# Antibody Fv variants against a bacterial glycogen-binding domain

This site posed a mixed chemical problem. Its strands and loops set acidic side chains and lysines beside aromatic rings and glycines, so a binder had to complement charge while also covering nonpolar surface and exposed backbone. The target was a bacterial protein annotated as containing an AMP-activated protein kinase glycogen-binding domain.

Target sequence: MAEKKVRVKFNYFAPHVVKVFLAGSFNMWSTTSDPMKNVGSGSWEKIKYLPEGTWEYKFFADGEWVLDPECGQVFITGHGAENSVIEVRKK

Starting Fv: VH: QVQLRESGPGLVKPSQTLSLTCTVSGDSVTNPGYAWNWIRQRPGRGLEWIGYILSDGITVYNPSLRSRIAISLETAKNQLSLRLSSVSAADTAIYYCARRDVPSSPSSLSSYFEFWGQGTLVTVSS VL: DIQMTQSPSSLSASVGDRVTITCRASHNIGIYLNWYQQKPGKAPKLLIYAASNLQSGVPSRFSGSGSRTDFTLTISSLQPEDFAAYYCQQYLLNLRTFGQGTRLEIK

The predicted pose of the binder on its target:
């Protein structure tokens, strides 16, 4: 049985950034697999279809790992670093 | 063993463009694992980060200086450069170049300036 | 636009003293804070990264603590070679901001 996936939209506002990638537990923290699209005026978007569950993520912007500033939920790793967290659930 | 050395004129007149070069040895400015930075230290003001350039030419600048900064690579000479336009006495400072690693992992806590040049003093005066 | 404020701006202390330098961020920066030492005429040297991690080769009398907005650098037993300026530096997001510095003078 195929695992049900939910449409998730990720947003990042950075008007002076040239390249942004979405990285997370869902793509093995790849800095190349999920480029975000600049949709104008410094807004970056990526749509992912993710199984239900809890996913950790960050943005990789111009050589820097960046928490999602609009995400209120963070996970503190065993090293003390923070990752943004999204809980994906069907309606 | 990586070494960095700043060079340029010691004196620049107001309203002109300050131009500096950082020569890198023991490493390549085209290595994608590094970000190459400029930092300055104004008299009595402490350290101020200016910006960095990545191996692919992407630049990130301090917003307070962004309109006046240009950082570039000269890959044939293994150098990075800084141009700061429309200078005034407030731009008198020791200018440093520095290497920072680009972290390969989101859990890496290491993002600091490990290797610095010796610094070069630039005085802006009539 | 994250501002970093260090306290004190300068201090004098004797060899063997415990010295504490503080750094306050205008925004929550988590643990993304470095401490540098700069001796006269030299480039800065990293002491502490990520608020509390001692860099290799740095004497164990140096320690860092804190998170979010309030951070402390401590020298447990001051030595003559610790005469220097000390800077905190935040690295949350793409930008870097240094504190204004603390000058430590040895009596």
């Amino acid at each position: 049985m195929a695992e049900k996936k939910v449409r998730v939209k990720f947003n990042y506002f950075a008007p002076h950034v040239v390249k942004v990638f979405l990285a997370g537990s869902f793509n093995m923290w790849s800095t190349t697999s999920d480029p975000m699209k600049n949709v104008g005026s410094g807004s970056w978007e990526k749509i992912k279809y993710l199984p239900e569950g809890t996913w950790e993520y960050k943005f990789f912007a111009d050589g820097e790992w960046v928490l999602d500033p609009e995400c209120g939920q963070v996970f503190i790793t065993g090293h003390g670093a923070e990752n943004s967290v999204i809980e994906v659930r069907k309606k | 063993q990586v070494q960095l050395r700043e060079s340029g004129p010691g004196l620049v007149k107001p309203s002109q463009t300050l131009s500096l070069t950082c020569t890198v040895s023991g490493d390549s400015v085209t290595n994608p694992g590094y970000a190459w930075n400029w930092i300055r230290q104004r008299p009595g003001r402490g350290l101020e980060w200016i910006g960095y350039i990545l191996s692919d030419g992407i630049t990130v600048y301090n917003p307070s200086l962004r309109s006046r900064i240009a950082i570039s690579l000269e890959t044939a000479k293994n150098q990075l450069s800084l141009r700061l336009s429309s200078v005034s006495a407030a731009d008198t400072a020791i200018y440093y170049c520095a290497r920072r690693d680009v972290p390969s992992s989101p859990s890496s806590l290491s993002s600091y300036f490990e290797f610095w040049g010796q610094g070069t003093l630039v005085t802006v005066s009539s | 636009d994250i501002q970093m404020t260090q306290s004190p701006s300068s201090l004098s202390a004797s060899v063997g003293d415990r010295v504490t330098i503080t750094c306050r961020a205008s925004h929550n920066i988590g643990i993304y804070l470095n401490w540098y030492q700069q001796k006269p005429g030299k480039a800065p040297k990293l002491l502490i990264y990520a608020a509390s991690n001692l860099q290799s080769g740095v004497p164990s009398r140096f320690s860092g603590s804190g998170s979010r907005t309030d951070f402390t650098l401590t020298i447990s037993s001051l030595q003559p070679e610790d005469f220097a300026a000390y800077y905190c530096q935040q690295y949350l997001l793409n930008l870097r901001t240094f504190g204004q510095g603390t000058r430590l003078e040895i009596k």

All structures were models, and every effect on binding was predicted by evaluating their interfaces, with nothing measured. Numbering runs sequentially along each chain, with no antibody scheme applied. Binder residues are marked heavy or light.

At the start, heavy CDR-H2 lay against target V18, K19, D62 and E64, with a salt bridge from heavy D56 to K19. CDR-H3 reached across target F60, W65 and W29, while heavy R100 and light R96 both paired with target E64.

## Heavy L54->V and P106->Y

Heavy L54, in CDR-H2, rested against target D62. Heavy P106, in CDR-H3, sat against target W29 and W65, its backbone hydrogen-bonded to K58.

The calculation strongly disfavored this variant, and the starting design was kept. No reliable pose emerged to explain why. Tyrosine may have been too bulky beside the tryptophans, or valine too short to reach D62.

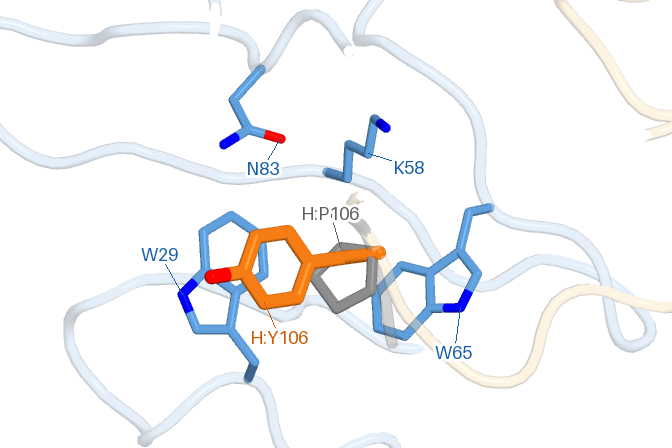
Heavy P106->Y is shown with target W29, K58, W65 and N83, with the old side chain gray, the new one orange and target residues blue. Dashes in these pictures mark polar contacts in a single prediction; the discussion ignores those that don't recur across predictions.

## Heavy I58->E, P106->D and S111->F

Heavy I58 covered target V18, K19 and D62, heavy P106 lay against the tryptophans, and heavy S111 only grazed target E64.

This set, too, was heavily disfavored and was dropped. The complex could not be modelled with confidence. Plausibly, a glutamate near target D62 and an aspartate against aromatic rings both put charge where a nonpolar group fitted better.

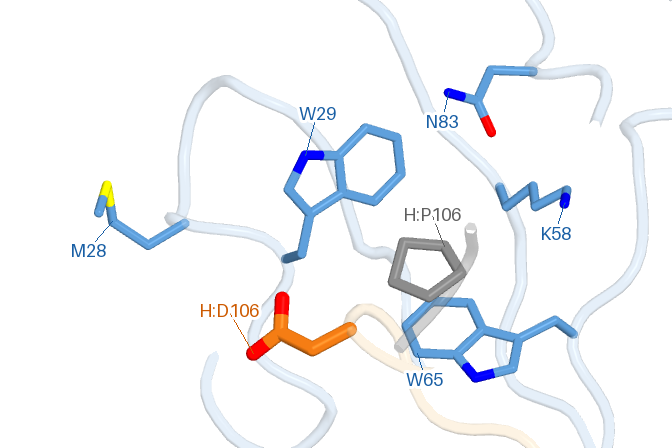
Heavy P106->D, with the variant laid onto the earlier design's pose, is shown with target M28, W29, K58, W65 and N83.

## Heavy S104->Y, light Y32->R and N94->P

Heavy S104 had marginal contact with target W65, as did light Y32 in CDR-L1 with target K58, A81 and E82. Light N94 in CDR-L3 leaned on target E64.

The calculation favored the variant, which became the best design so far. Light R32 formed a salt bridge with target E82, the likeliest source of the gain, although the swaps were not separated. Heavy Y104 still only brushed W65. Light P94 made no consistent contact, and neighboring light L93 moved against E64.

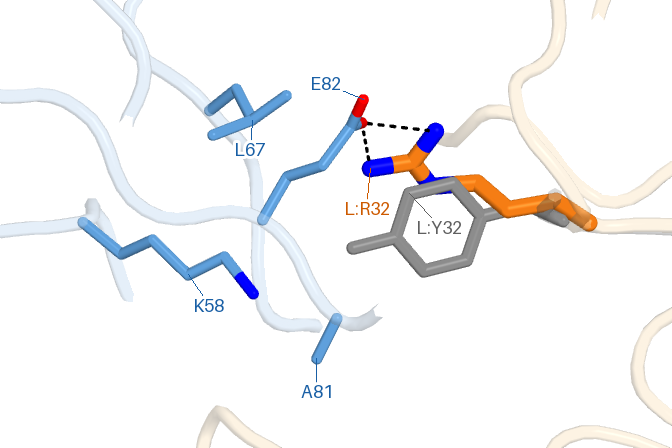
Light Y32->R is shown with target K58, L67, A81 and E82.

## Heavy E114->Q and light L93->K

Heavy E114, in CDR-H3, had no lasting contact with the target. Light L93 lay against target E64.

Both swaps were carried forward, since the calculation favored the pair. Light K93 stayed against E64 and added a hydrogen bond to the backbone of target W65. Heavy Q114 remained out of contact, and heavy V60 lost its contact with target D62. Each swap made the Fv more positive, which may have suited this acidic patch.

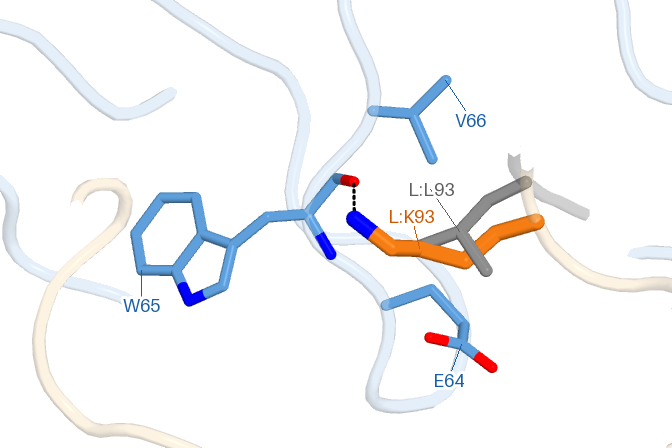
Light L93->K is shown with target E64, W65 and V66.

## Heavy V102->L and P106->S

Heavy V102 in CDR-H3 touched target F60 and G63. Heavy P106 still met target W29, W65 and K58.

The variant was disfavored relative to the best design so far and was set aside. Heavy L102 kept G63 but lost F60, and light I31 came away from target G80. Heavy S106 preserved the proline's contacts. The cost could have come from poorer packing or from a looser loop without the proline ring.

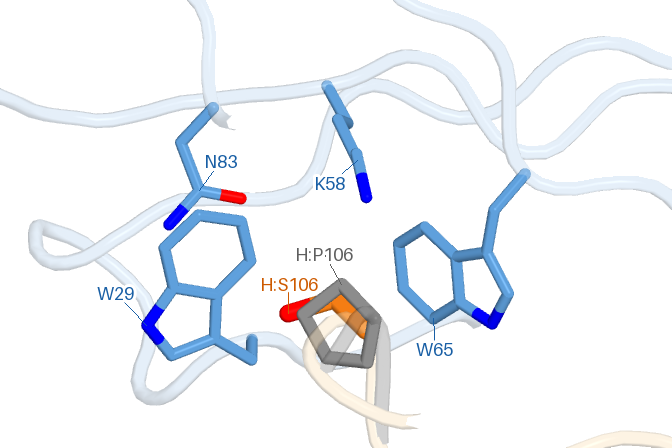
Heavy P106->S is shown with target W29, K58, W65 and N83.

## Heavy Y52->F, L54->V and V102->L

Heavy Y52 in CDR-H2 lay against target E64 and hydrogen-bonded to it and to the D62 backbone. Heavy L54 touched D62, and heavy V102 touched F60 and G63.

By a wide margin, the calculation disfavored this combination, and it was not kept. There was no dependable pose to inspect. Phenylalanine lacks the hydroxyl that tyrosine uses for hydrogen bonding, making it one suspect. Heavy L54->V was another, having now appeared in both this variant and an earlier one without a clear pose.

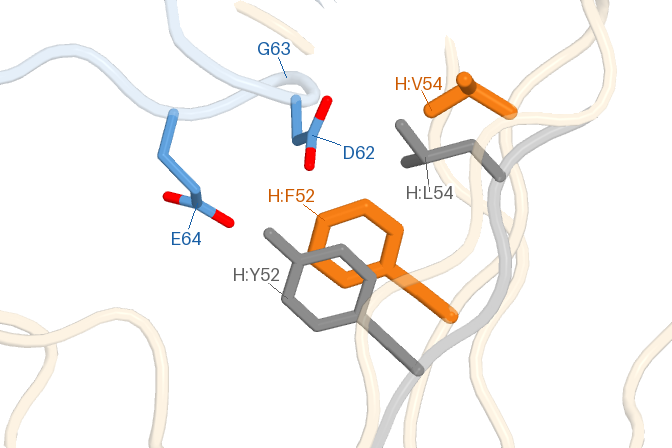
Heavy Y52->F and L54->V are shown with target D62, G63 and E64.

## Heavy L109->G, light R32->G and R96->S

Heavy L109 only skimmed target H79 at this stage. Light R32 and R96 formed salt bridges with target E82 and E64, respectively.

The result was strongly disfavored, leaving the best design so far unchanged. The model found no convincing placement. Removing the arginines probably deprived both glutamates of charge partners, and the new glycines may also have loosened their loops.

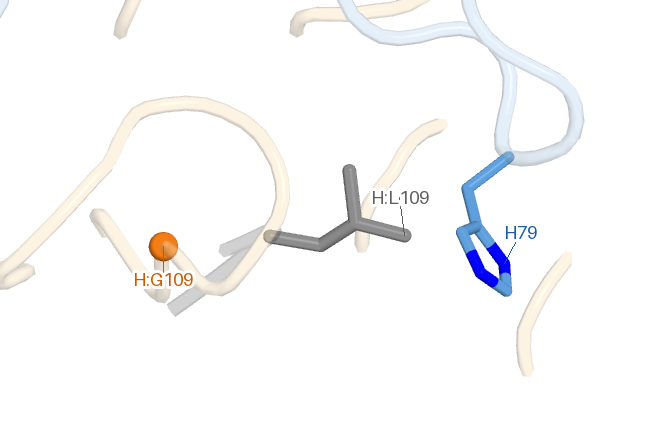
Heavy L109->G, with the variant laid onto the earlier design's pose, is shown with target H79.

## Heavy V102->L and P103->V

Heavy V102 lay on target F60 and G63. Next to it, heavy P103 rested on target W65 and hydrogen-bonded to it through the backbone.

The calculation strongly favored this pair, making it the best design so far. The pose shifted. Heavy L102 held both F60 and G63 and took over the backbone hydrogen bond to W65, while heavy V103 had no persistent contact. Heavy Y52 and L54 closed onto target G63, and heavy R100 hydrogen-bonded to its backbone. Heavy R66 left target H16, and heavy P106 traded K58 and W65 for T77. In this pose heavy Y104 nestled among target W29, K58, W65 and N83.

Heavy V102->L had been part of disfavored variants, so leucine was not beneficial in every context. Replacing the adjacent proline may have let CDR-H3 settle differently, but heavy P103->V was never tried alone.

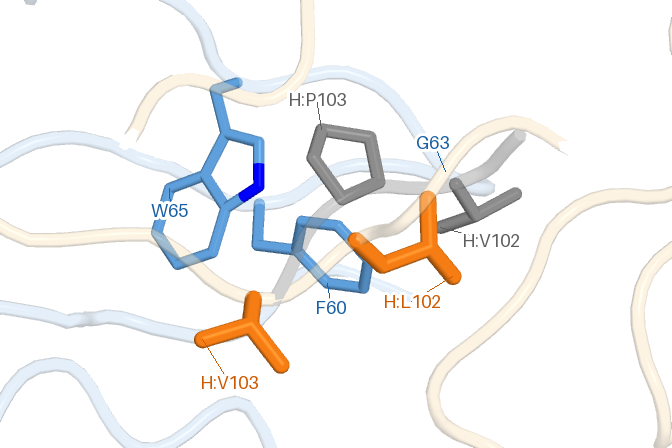
Heavy V102->L and P103->V are shown with target F60, G63 and W65.

## Heavy P106->Q and S110->L

Heavy P106 now sat against target T77 and made a backbone hydrogen bond to it. Heavy S110 had only slight contact with target W65.

These swaps were disfavored by the calculation and discarded. Heavy Q106 kept the hydrogen bond but not the packing, and heavy L110 found no regular partner. Heavy Y104 also lost target K58, and heavy Y52 no longer lay against E64. As with the earlier serine, the proline's ring may have been needed to hold the loop's shape.

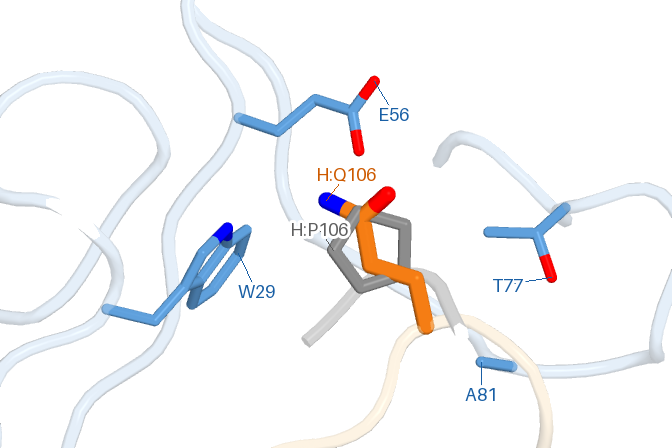
Heavy P106->Q is shown with target W29, E56, T77 and A81.

## Heavy R100->Y and L109->T

Heavy R100 paired with target E64 and hydrogen-bonded to the G63 backbone. Heavy L109 covered target H79, G80 and A81.

The calculation disfavored the variant sharply, so neither swap was retained. Heavy Y100 kept the hydrogen bond but could not form the salt bridge, and heavy T109 fell out of contact. Heavy Y52 lost G63, and heavy Y104 lost K58. Both the missing charge and the smaller nonpolar surface probably mattered.

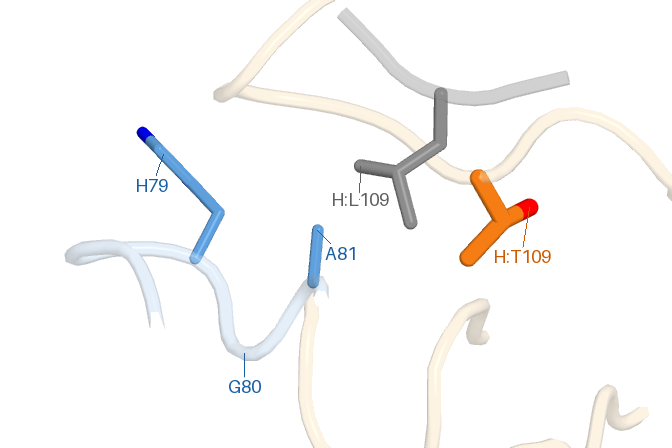
Heavy L109->T is shown with target H79, G80 and A81.

## Heavy Y104->S and light P94->T

Heavy Y104 lay against target W29, K58, W65 and N83, with hydrogen bonds to K58, N83 and the E82 backbone. Light P94 touched target E64 in this pose.

Strongly disfavored, the variant did not replace the best design so far. Heavy S104 touched W65 and hydrogen-bonded to the W29 backbone, but lost the tyrosine's other partners. Heavy P106 lost its hydrogen bond to T77, and heavy L109 and light A50 left G80. Since light T94 kept its E64 contact, the missing ring was the likelier cause.

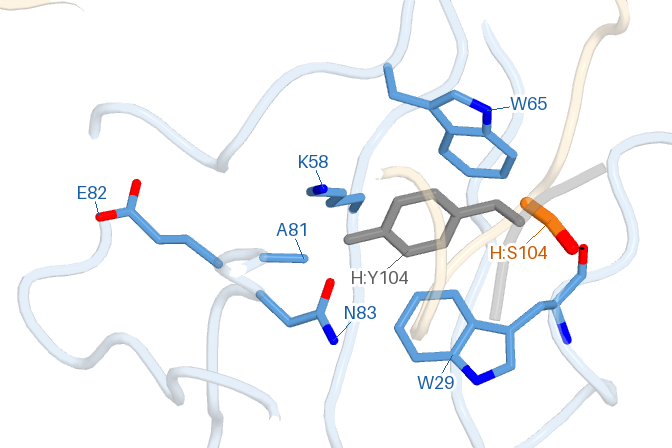
Heavy Y104->S is shown with target W29, K58, W65, A81, E82 and N83.

## Light I31->L, R32->S and R96->N

Light I31 rested on target G80 and E82. Light R32 and R96 were salt-bridged to target E82 and E64.

Again the calculation came down heavily against the variant, which was dropped. Light L31 held only G80, and neither light S32 nor N96 stayed in contact. Heavy Y104 lost K58 and its bond to the E82 backbone. Short, neutral side chains apparently could not replace arginine's reach and charge.

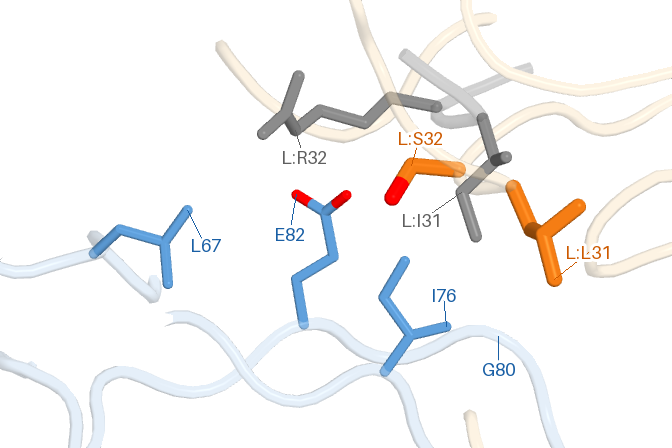
Light I31->L and R32->S are shown with target L67, I76, G80 and E82.

## Heavy I58->V and Y104->Q

Heavy I58 spanned target V18, K19 and D62, while heavy Y104 occupied its niche among W29, K58, W65 and N83.

This pair was strongly disfavored and was not adopted. The shorter heavy V58 lost K19. Heavy Q104 still met both tryptophans and hydrogen-bonded to N83, but missed K58 and E82, and light A50 left G80. Glutamine seemed only a partial substitute for a broad ring tipped with a hydroxyl.

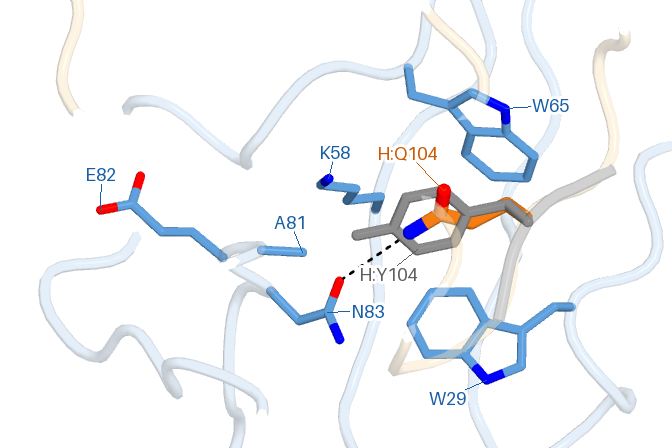
Heavy Y104->Q is shown with target W29, K58, W65, A81, E82 and N83.

## Heavy Y104->E and light Y49->D

Heavy Y104 linked the target's tryptophans with K58, E82 and N83. Light Y49, a framework residue, only grazed target H79.

The calculation greatly disfavored these swaps, and the best design so far stood. Neither new residue held a contact. Heavy Y52 lost G63, light A50 lost G80, and light N53 lost its hydrogen bond to the H79 backbone. Although target K58 offered a positive charge, a carboxylate probably suited neither the tryptophans nor nearby E82.

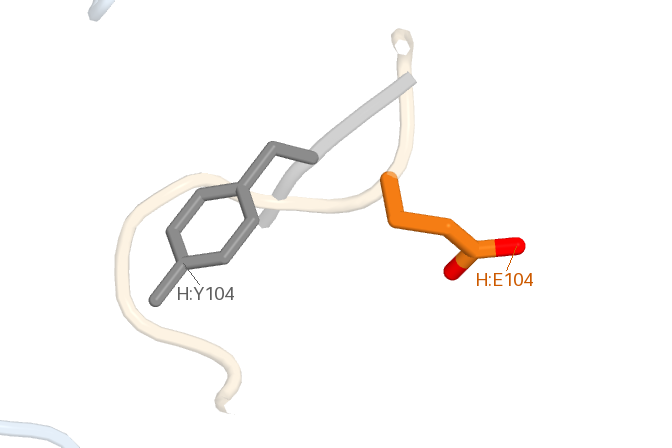
Heavy Y104->E is shown with the old binder laid onto the new pose, with no target residue close enough to draw.

## Heavy S107->L and light R32->Y

Heavy S107 touched target H79, and light R32 paired with target E82.

The variant was disfavored by the calculation and left behind. Heavy L107 kept H79, while light Y32 hydrogen-bonded to the side chain and backbone of E82. Heavy Y104 lost its hydrogen bonds to K58 and E82, and heavy L109 left G80. Neutral hydrogen bonds may have compensated only partly for the salt bridge, though the leucine could have contributed to the loss.

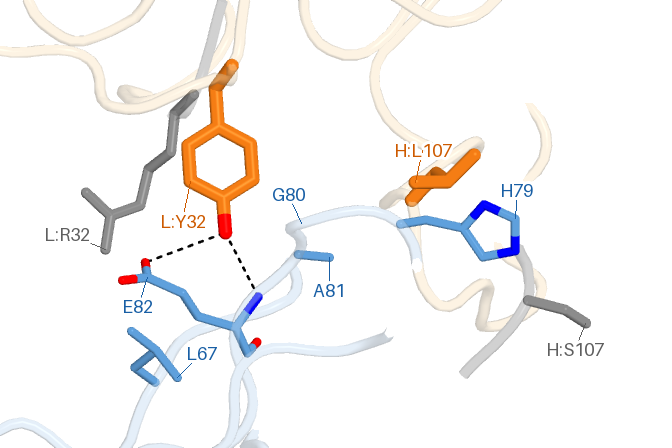
Light R32->Y and heavy S107->L are shown with target L67, H79, G80, A81 and E82.

## The final design

The best design overall was the one that introduced heavy V102->L with P103->V. It also carried heavy S104->Y and E114->Q, and light Y32->R, L93->K and N94->P. The calculation strongly favored it over the start, and its interface was predicted with confidence.

Final Fv: VH: QVQLRESGPGLVKPSQTLSLTCTVSGDSVTNPGYAWNWIRQRPGRGLEWIGYILSDGITVYNPSLRSRIAISLETAKNQLSLRLSSVSAADTAIYYCARRDLVYSPSSLSSYFQFWGQGTLVTVSS VL: DIQMTQSPSSLSASVGDRVTITCRASHNIGIRLNWYQQKPGKAPKLLIYAASNLQSGVPSRFSGSGSRTDFTLTISSLQPEDFAAYYCQQYLKPLRTFGQGTRLEIK

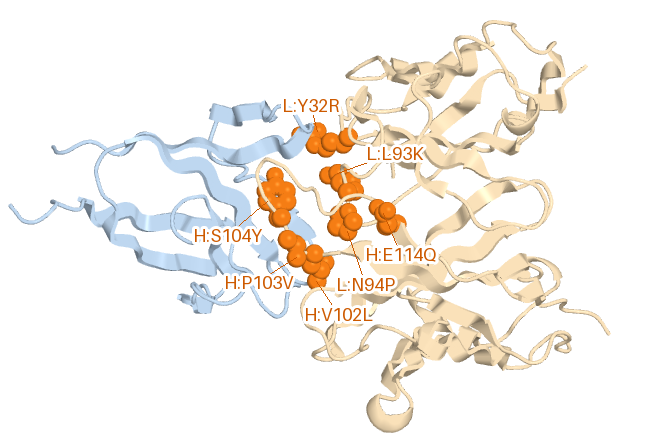
The whole final complex is shown with the target pale blue, the binder pale orange and side chains that differ from the start as orange spheres.

## What the predictions favored at this site

The predictions favored long, positive side chains facing the target's glutamates: heavy R100 and light R96 at E64, and light R32 at E82. Tyrosine suited heavy 52, beside target D62 and E64, and heavy 104, among W29, K58, W65 and N83, offering both packing and hydrogen bonds. Heavy D56 paired with target K19 but was never varied.

Nonpolar residues supported these polar contacts: heavy L54 and I58 around target D62, heavy L102 on F60 and G63, and heavy L109 on the H79 to A81 stretch. Leucine at heavy 102 was favored only alongside valine at 103, whereas every variant that replaced heavy P106 was disfavored.

The changes to avoid were neutralizing the arginines, shrinking the packing residues, removing the hydroxyl of heavy Y52 or the ring of heavy Y104, and placing acids beside the target's tryptophans or carboxylates. Because swaps always came in groups, these preferences remained inferences from predicted combinations.